Minibinder edits against mycothiol acetyltransferase

The target is a bacterial mycothiol acetyltransferase.

Target sequence: MEVDLVIRPAAACDCETIASFNCHLAMESEGRLLDRNVVAGGVARALEHPAYCRYFVAEIQGQVIGQTMITFEWSDWENGLIWWIQSVYIHPDYRRQGYFRKIFEWIVEQVRQDPDAVGLRLYVDRHNQPALATYEKLGMSRMDYLIYELKYKQDGDS

Starting binder sequence: GEEDDEYFDRLLNLFMDDLMLMFFMNKGKSLSEDEIREKAEEFAEENGIDSEKLFEEALAEMQ

Predicted complex (target, then binder):
Amino acid sequence: MEVDLVIRPAAACDCETIASFNCHLAMESEGRLLDRNVVAGGVARALEHPAYCRYFVAEIQGQVIGQTMITFEWSDWENGLIWWIQSVYIHPDYRRQGYFRKIFEWIVEQVRQDPDAVGLRLYVDRHNQPALATYEKLGMSRMDYLIYELKYKQDGDS
Amino acid sequence: GEEDDEYFDRLLNLFMDDLMLMFFMNKGKSLSEDEIREKAEEFAEENGIDSEKLFEEALAEMQ
Repeated sequence: MEVDLVIRPAAACDCETIASFNCHLAMESEGRLLDRNVVAGGVARALEHPAYCRYFVAEIQGQVIGQTMITFEWSDWENGLIWWIQSVYIHPDYRRQGYFRKIFEWIVEQVRQDPDAVGLRLYVDRHNQPALATYEKLGMSRMDYLIYELKYKQDGDS
Repeated sequence: GEEDDEYFDRLLNLFMDDLMLMFFMNKGKSLSEDEIREKAEEFAEENGIDSEKLFEEALAEMQ
């Protein structure tokens, strides 16, 4: 049961697996069929820009079974980086085994250990009361700001 | 008994982990109560626990 879950930064060799997971995530969450080649290209570019975004993969016995994608925001007022959790994905065969909480706790620990980190944030629909309650139970607090957007692209959903 | 309560509570925590994962996968978009109930029924059947109790306690955890 408690096998060694290892979470590490993604490397170039993980690109195909991450692209596959992103395609499955889009289908499972939004019913969207993504172009695998476009997604793989986007993942490869993300891996080349670790100051802006990073993938971390979760492994069991050398097999990647999950991932999280983090982006970073500079806060000049706090003189540091805000970590944003953009997504978490776990292969269906490994769900309901406590691995989500291990991934989340690992992210929190990375933030605590990073002397440049000043916060950890995520987006949630403010009317999604179950999610709000869940995040508060995980120790997060709701901020009072709203997010406003001016879109320039018709498809660029993540 | 107390062991039955501990077994149920452990499974409730695993079910809540799966719901939390779905919120992170779904970019924070809602799951309907019907969707949560369906998932609770599937999980409860697989694990031999009371599905209505699981559903009600999961909802209580999210309120």

All structures and effects on binding described here are computed, and none is measured.

Step 1. K29N edits a binder loop residue whose backbone hydrogen-bonds to target N128. Predicted affinity increases, and the variant replaces the starting design as the reference. N29 keeps that bond and adds contact with target S29, while binder K27 reaches target Y123. The shorter side chain may let the loop settle closer.

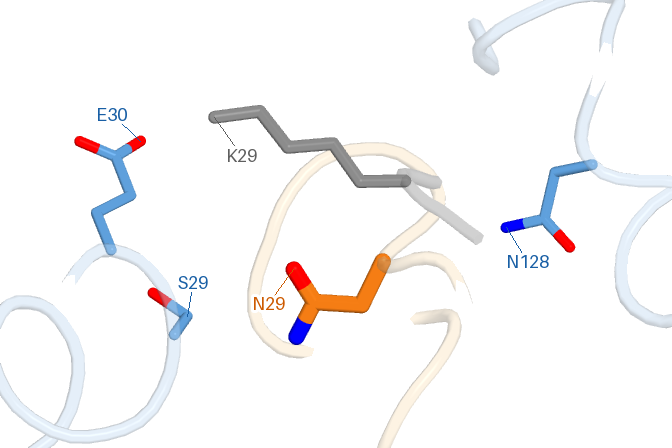
K29N near target S29, E30 and N128, with the old side chain gray, the new one orange and target residues blue. Only one of the repeated predictions is pictured each time, with dashes for its possible hydrogen bonds; the text goes by what most predictions agree on, which may be fewer bonds.

Step 2. M62L edits a residue in binder helix 3 that rests against target P130. The variant scores below the reference and is dropped. Leucine still meets P130, but elsewhere binder F23 loses target Y135 and binder F24 loses its backbone bond to target V88. The local contacts do not explain the drop.

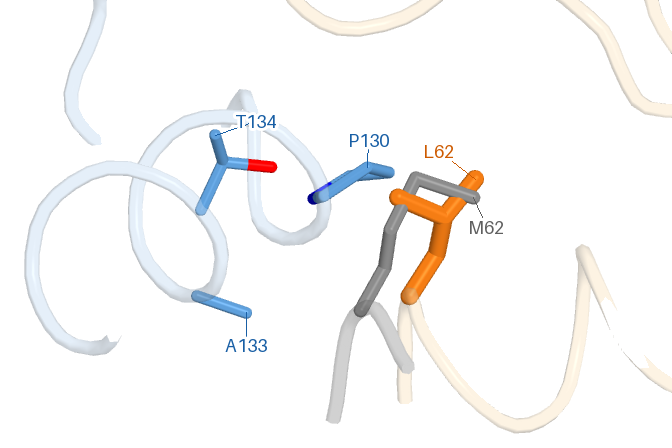
M62L beside target P130, A133 and T134.

Step 3. E61W and M62L are made together, where binder E61 grazes target K137 and M62 lies on target P130. The pair comes out ahead in the prediction, and both edits enter the reference. W61 lies against target T134 and K137, with a backbone hydrogen bond to the latter, and L62 stays on P130. Since M62L alone was unfavorable, the gain probably comes from the broad tryptophan ring covering more of this target helix.

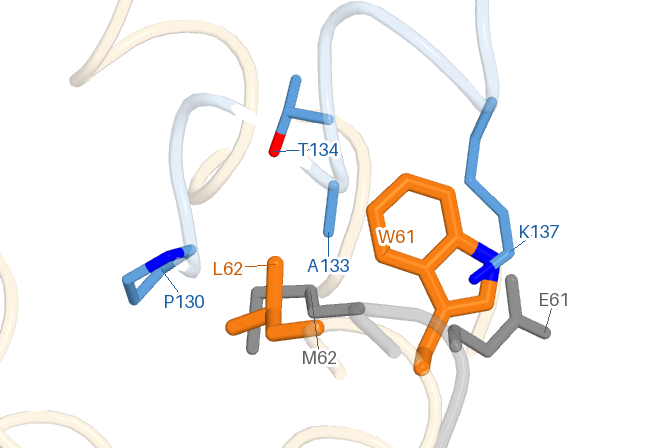
E61W and M62L with target P130, A133, T134 and K137.

Step 4. L21K edits a residue in binder helix 1 that nestles among target V88, I90, R95 and F100. Predicted affinity decreases sharply, and the edit is discarded. The variant cannot be placed reliably on the target. Burying a positive charge in a largely nonpolar site, next to an arginine, is the likely cost.

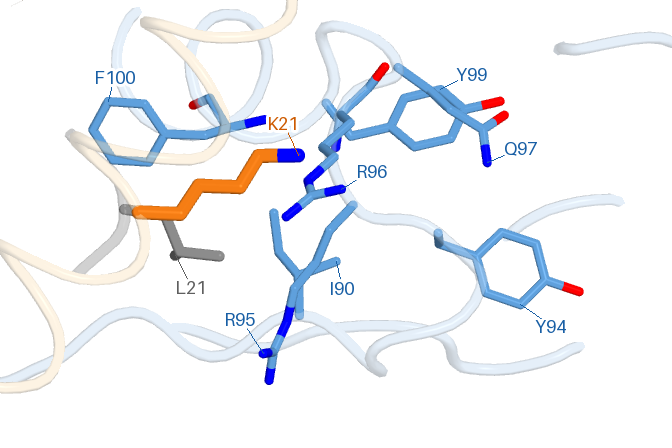
L21K laid onto the reference pose, near target I90, R95 and F100.

Step 5. D17E is paired with L62F. Binder D17 touches target G98 and F100 and hydrogen-bonds to the backbone of target F100 and R101, while L62 contacts target P130. The variant is expected to be a weaker binder, so the reference stands. E17 trades the backbone bonds for a salt bridge with R101, and F62 touches target P130 and A133. Glutamate may be too long for the backbone site, though either edit could be responsible.

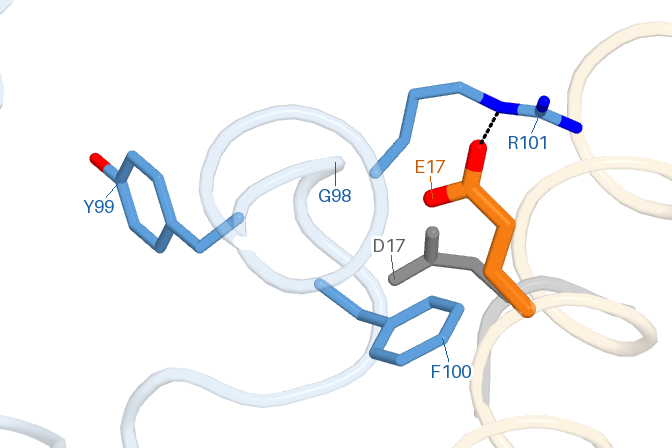
D17E with target G98, Y99, F100 and R101.

Step 6. M16D edits a residue in binder helix 1 that only brushes target R101. It is computed to be strongly unfavorable and is not kept. No dependable pose emerges, which the loss of so light a contact does not explain. Aspartate may destabilize the helix or crowd negative charge beside binder D17 and D18.

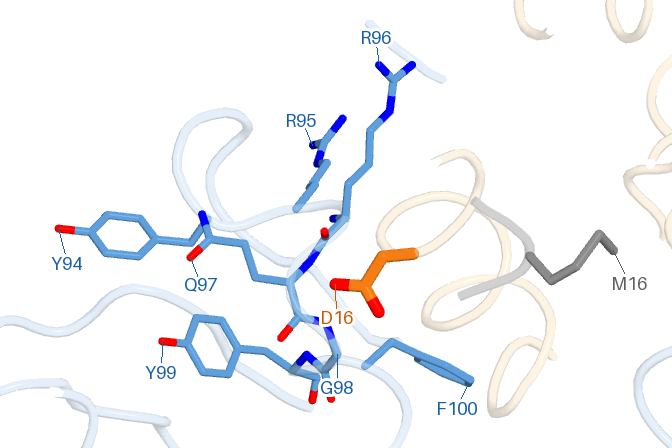
M16D laid onto the reference pose, near target R96, G98 and F100.

Step 7. F23N replaces a binder ring that lies across target P130, A131, T134 and Y135, at a position whose backbone also bonds to Y135. The variant scores far below the reference and is dropped. N23 hydrogen-bonds to T134 and the P130 backbone but loses Y135, and binder F24 loses its backbone bond to target V88. The new polar bonds may hold this end of helix 1 in a poorer position.

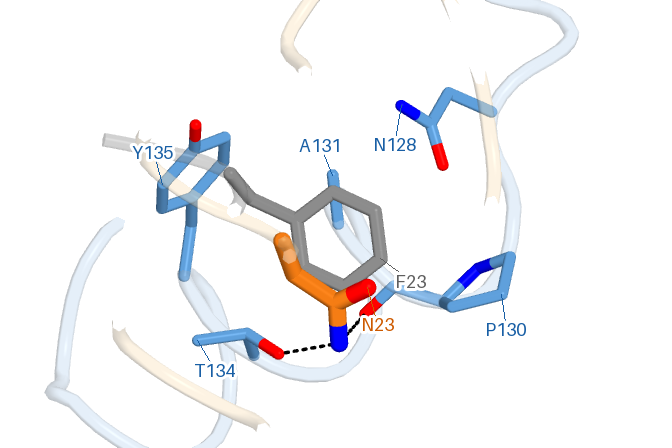
F23N with target P130, A131, T134 and Y135.

Step 8. N29T is combined with E42D. Binder N29 hydrogen-bonds to target S29 and, through its backbone, to target N128, while E42 in helix 2 skims target R96. Predicted affinity is about unchanged, and neither edit is adopted. T29 only lightly touches S29 and N128, and D42 has no lasting target contact, which suggests that the original contacts are dispensable.

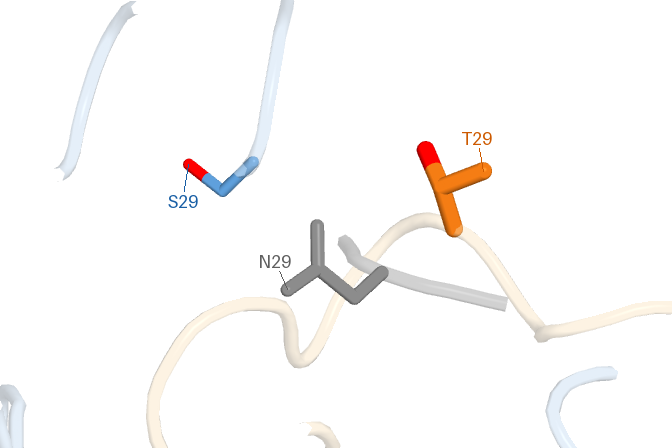
N29T beside target S29.

Step 9. D17Q comes with Q63M. Binder D17 bonds to the backbone of target F100 and R101, and the backbone of terminal Q63 bonds to target Q129. The pair comes out far behind in the prediction and is set aside. Q17 keeps the R101 bond but loses F100, and M63 just grazes target A133. As in step 5, a longer residue seems to fit position 17 poorly, although the second edit again clouds the cause.

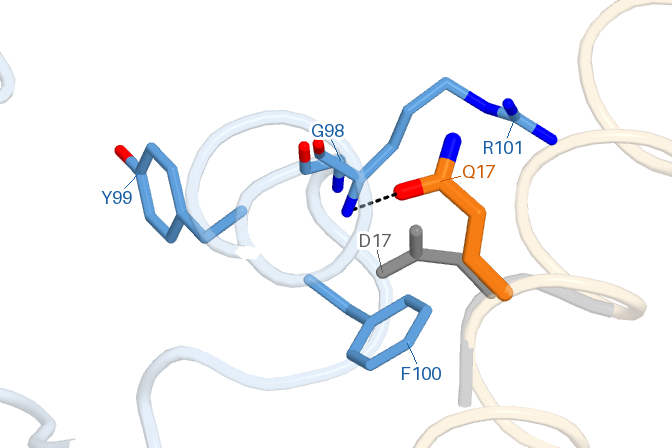
D17Q with target G98, Y99, F100 and R101.

Step 10. F24L and M25P edit neighbors in binder helix 1. F24 fills a pocket of target I85, V88, F100, F104, L122, Y135 and L138 and shares a backbone hydrogen bond with V88, while M25 touches target E28 and Y89. The variant is expected to be a much weaker binder and is discarded. Its placement is uncertain. Leucine may underfill the pocket, and proline, which lacks a backbone NH, may distort the helix.

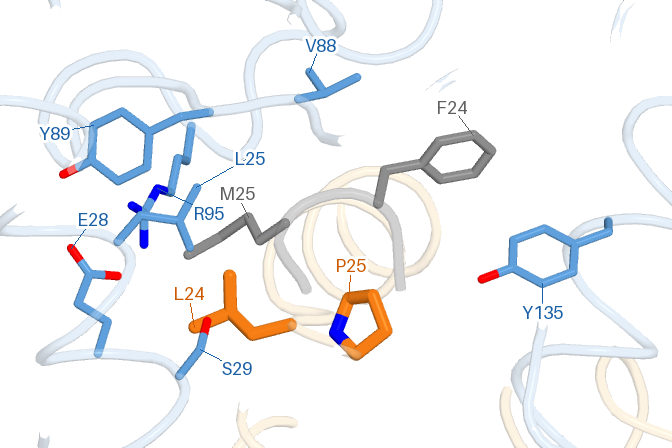
F24L and M25P laid onto the reference pose, near target E28, V88, Y89 and Y135.

Step 11. F24Y and N29I edit the binder's pocket residue and the loop residue that bonds to target S29 and N128. Predicted affinity decreases steeply, and the reference stays. There is no trustworthy pose to inspect. A tyrosine hydroxyl may lack room or a partner in the nonpolar pocket, but the isoleucine could also contribute.

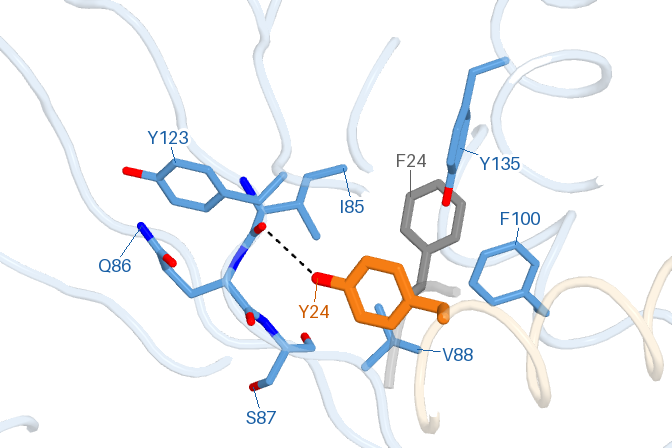
F24Y among target I85, V88, F100 and Y135.

Step 12. L14Y accompanies F24V. Binder L14 lies on target R96 and Q97, and F24 occupies the pocket. The combination is computed to be highly unfavorable and is dropped. Y14 keeps its partners and adds target G98, whereas V24 reaches only target V88, F100 and Y135 and loses the backbone bond. Binder L21 also comes off V88. An underfilled pocket is the likelier cause, though neither edit is tested alone.

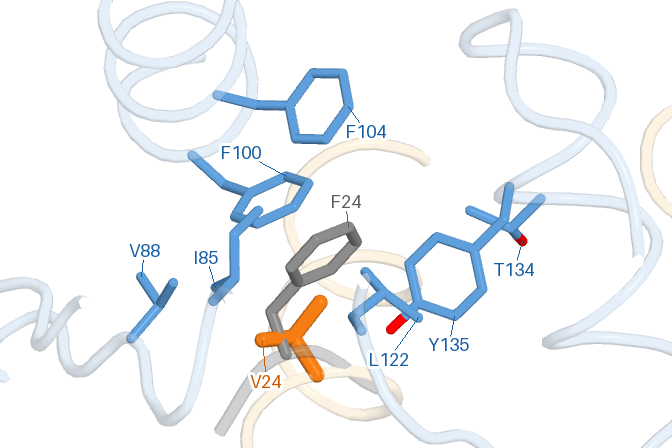
F24V among target V88, F100, F104, L122 and Y135.

Step 13. N29L removes the binder amide that hydrogen-bonds to target S29. The variant scores level with the reference, which keeps N29. Leucine rests against S29 and preserves the backbone bond to target N128, so a polar side chain appears unnecessary here.

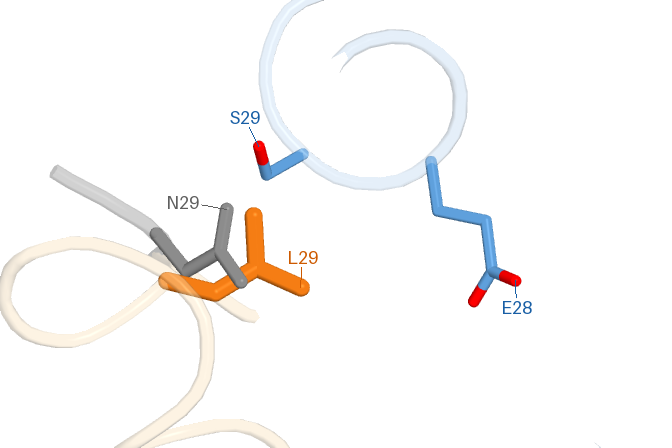
N29L beside target E28 and S29.

Step 14. F23V edits the binder residue spanning target P130, A131, T134 and Y135. The prediction shows little change, and F23 is retained. V23 gives up P130 and the backbone bond to Y135 but still touches A131, T134 and Y135. The ring seems dispensable, and staying in touch with Y135 may be what separates valine from asparagine.

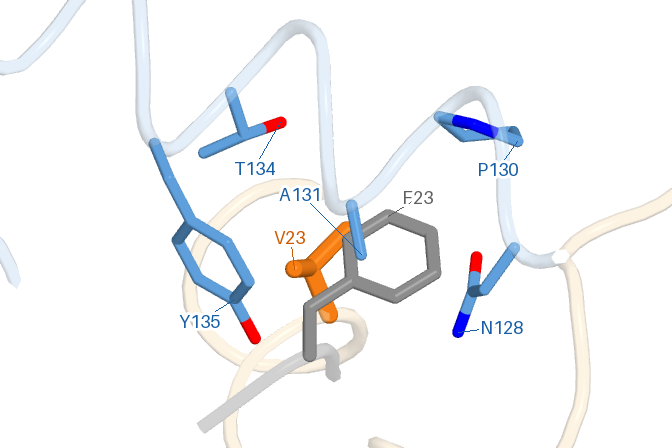
F23V with target P130, A131, T134 and Y135.

Step 15. D18E is paired with F23S. Binder D18 forms a salt bridge with target R96, and F23 covers target P130, A131, T134 and Y135. The variant is expected to be a stronger binder and becomes the reference. E18 keeps the salt bridge. S23 hydrogen-bonds to T134 while retaining A131, Y135 and the backbone bond to Y135. Binder D17 gains bonds to the backbone of target G98 and Y99, and binder M22 meets target R95. Serine may add a polar bond without displacing the helix, but the credit cannot be divided between the edits.

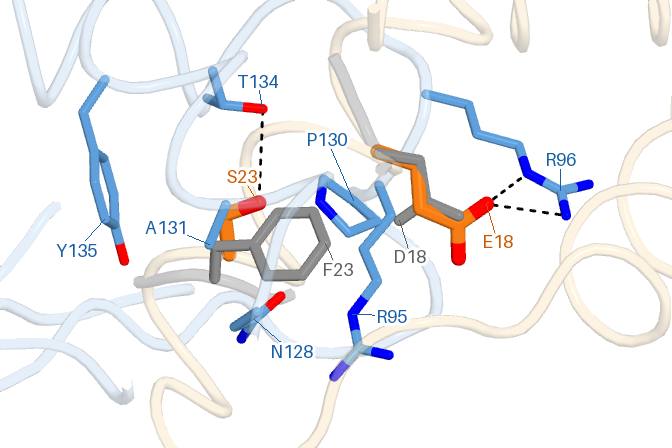
D18E and F23S with target R96, A131, T134 and Y135.

Step 16. F24M edits the binder residue enclosed by target V88, F100, Y135 and the rest of the pocket. It comes out far behind in the prediction and is not kept. The model finds no convincing pose. Methionine is also hydrophobic, so the pocket probably needs the size and flat, rigid shape of phenylalanine.

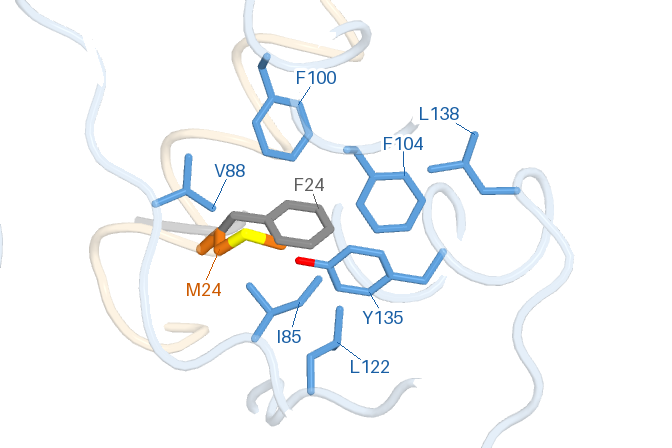
F24M among target I85, V88, F100, F104, L122, Y135 and L138.

The best design is the one from step 15, carrying D18E, F23S, K29N, E61W and M62L. Its modelled interface is confident, and its predicted affinity is far above that of the start.

Final binder sequence: GEEDDEYFDRLLNLFMDELMLMSFMNKGNSLSEDEIREKAEEFAEENGIDSEKLFEEALAWLQ

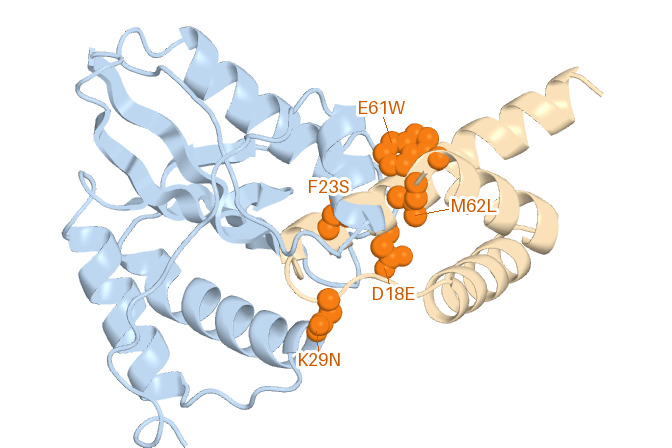
The final complex, with the target pale blue, the binder pale orange and side chains that differ from the start as orange spheres.

The predictions favor a nonpolar center on binder helix 1, with F24 in the pocket around target F100 and Y135, and L21 against target V88 and I90. Binder M20 adjoins them, though it was never edited. Around this center, they favor a short aspartate at binder position 17 for the backbone of target G98 to R101, and an acidic residue at 18 for target R96. Binder position 23 can be small if it stays against target Y135, tryptophan suits 61 over target T134 and K137, and 29 accepts asparagine or leucine.

They argue against lysine at binder position 21, aspartate at 16, asparagine at 23 and every replacement tried for F24. Longer residues at 17 and proline at 25 also look risky, although these were seen only alongside other edits.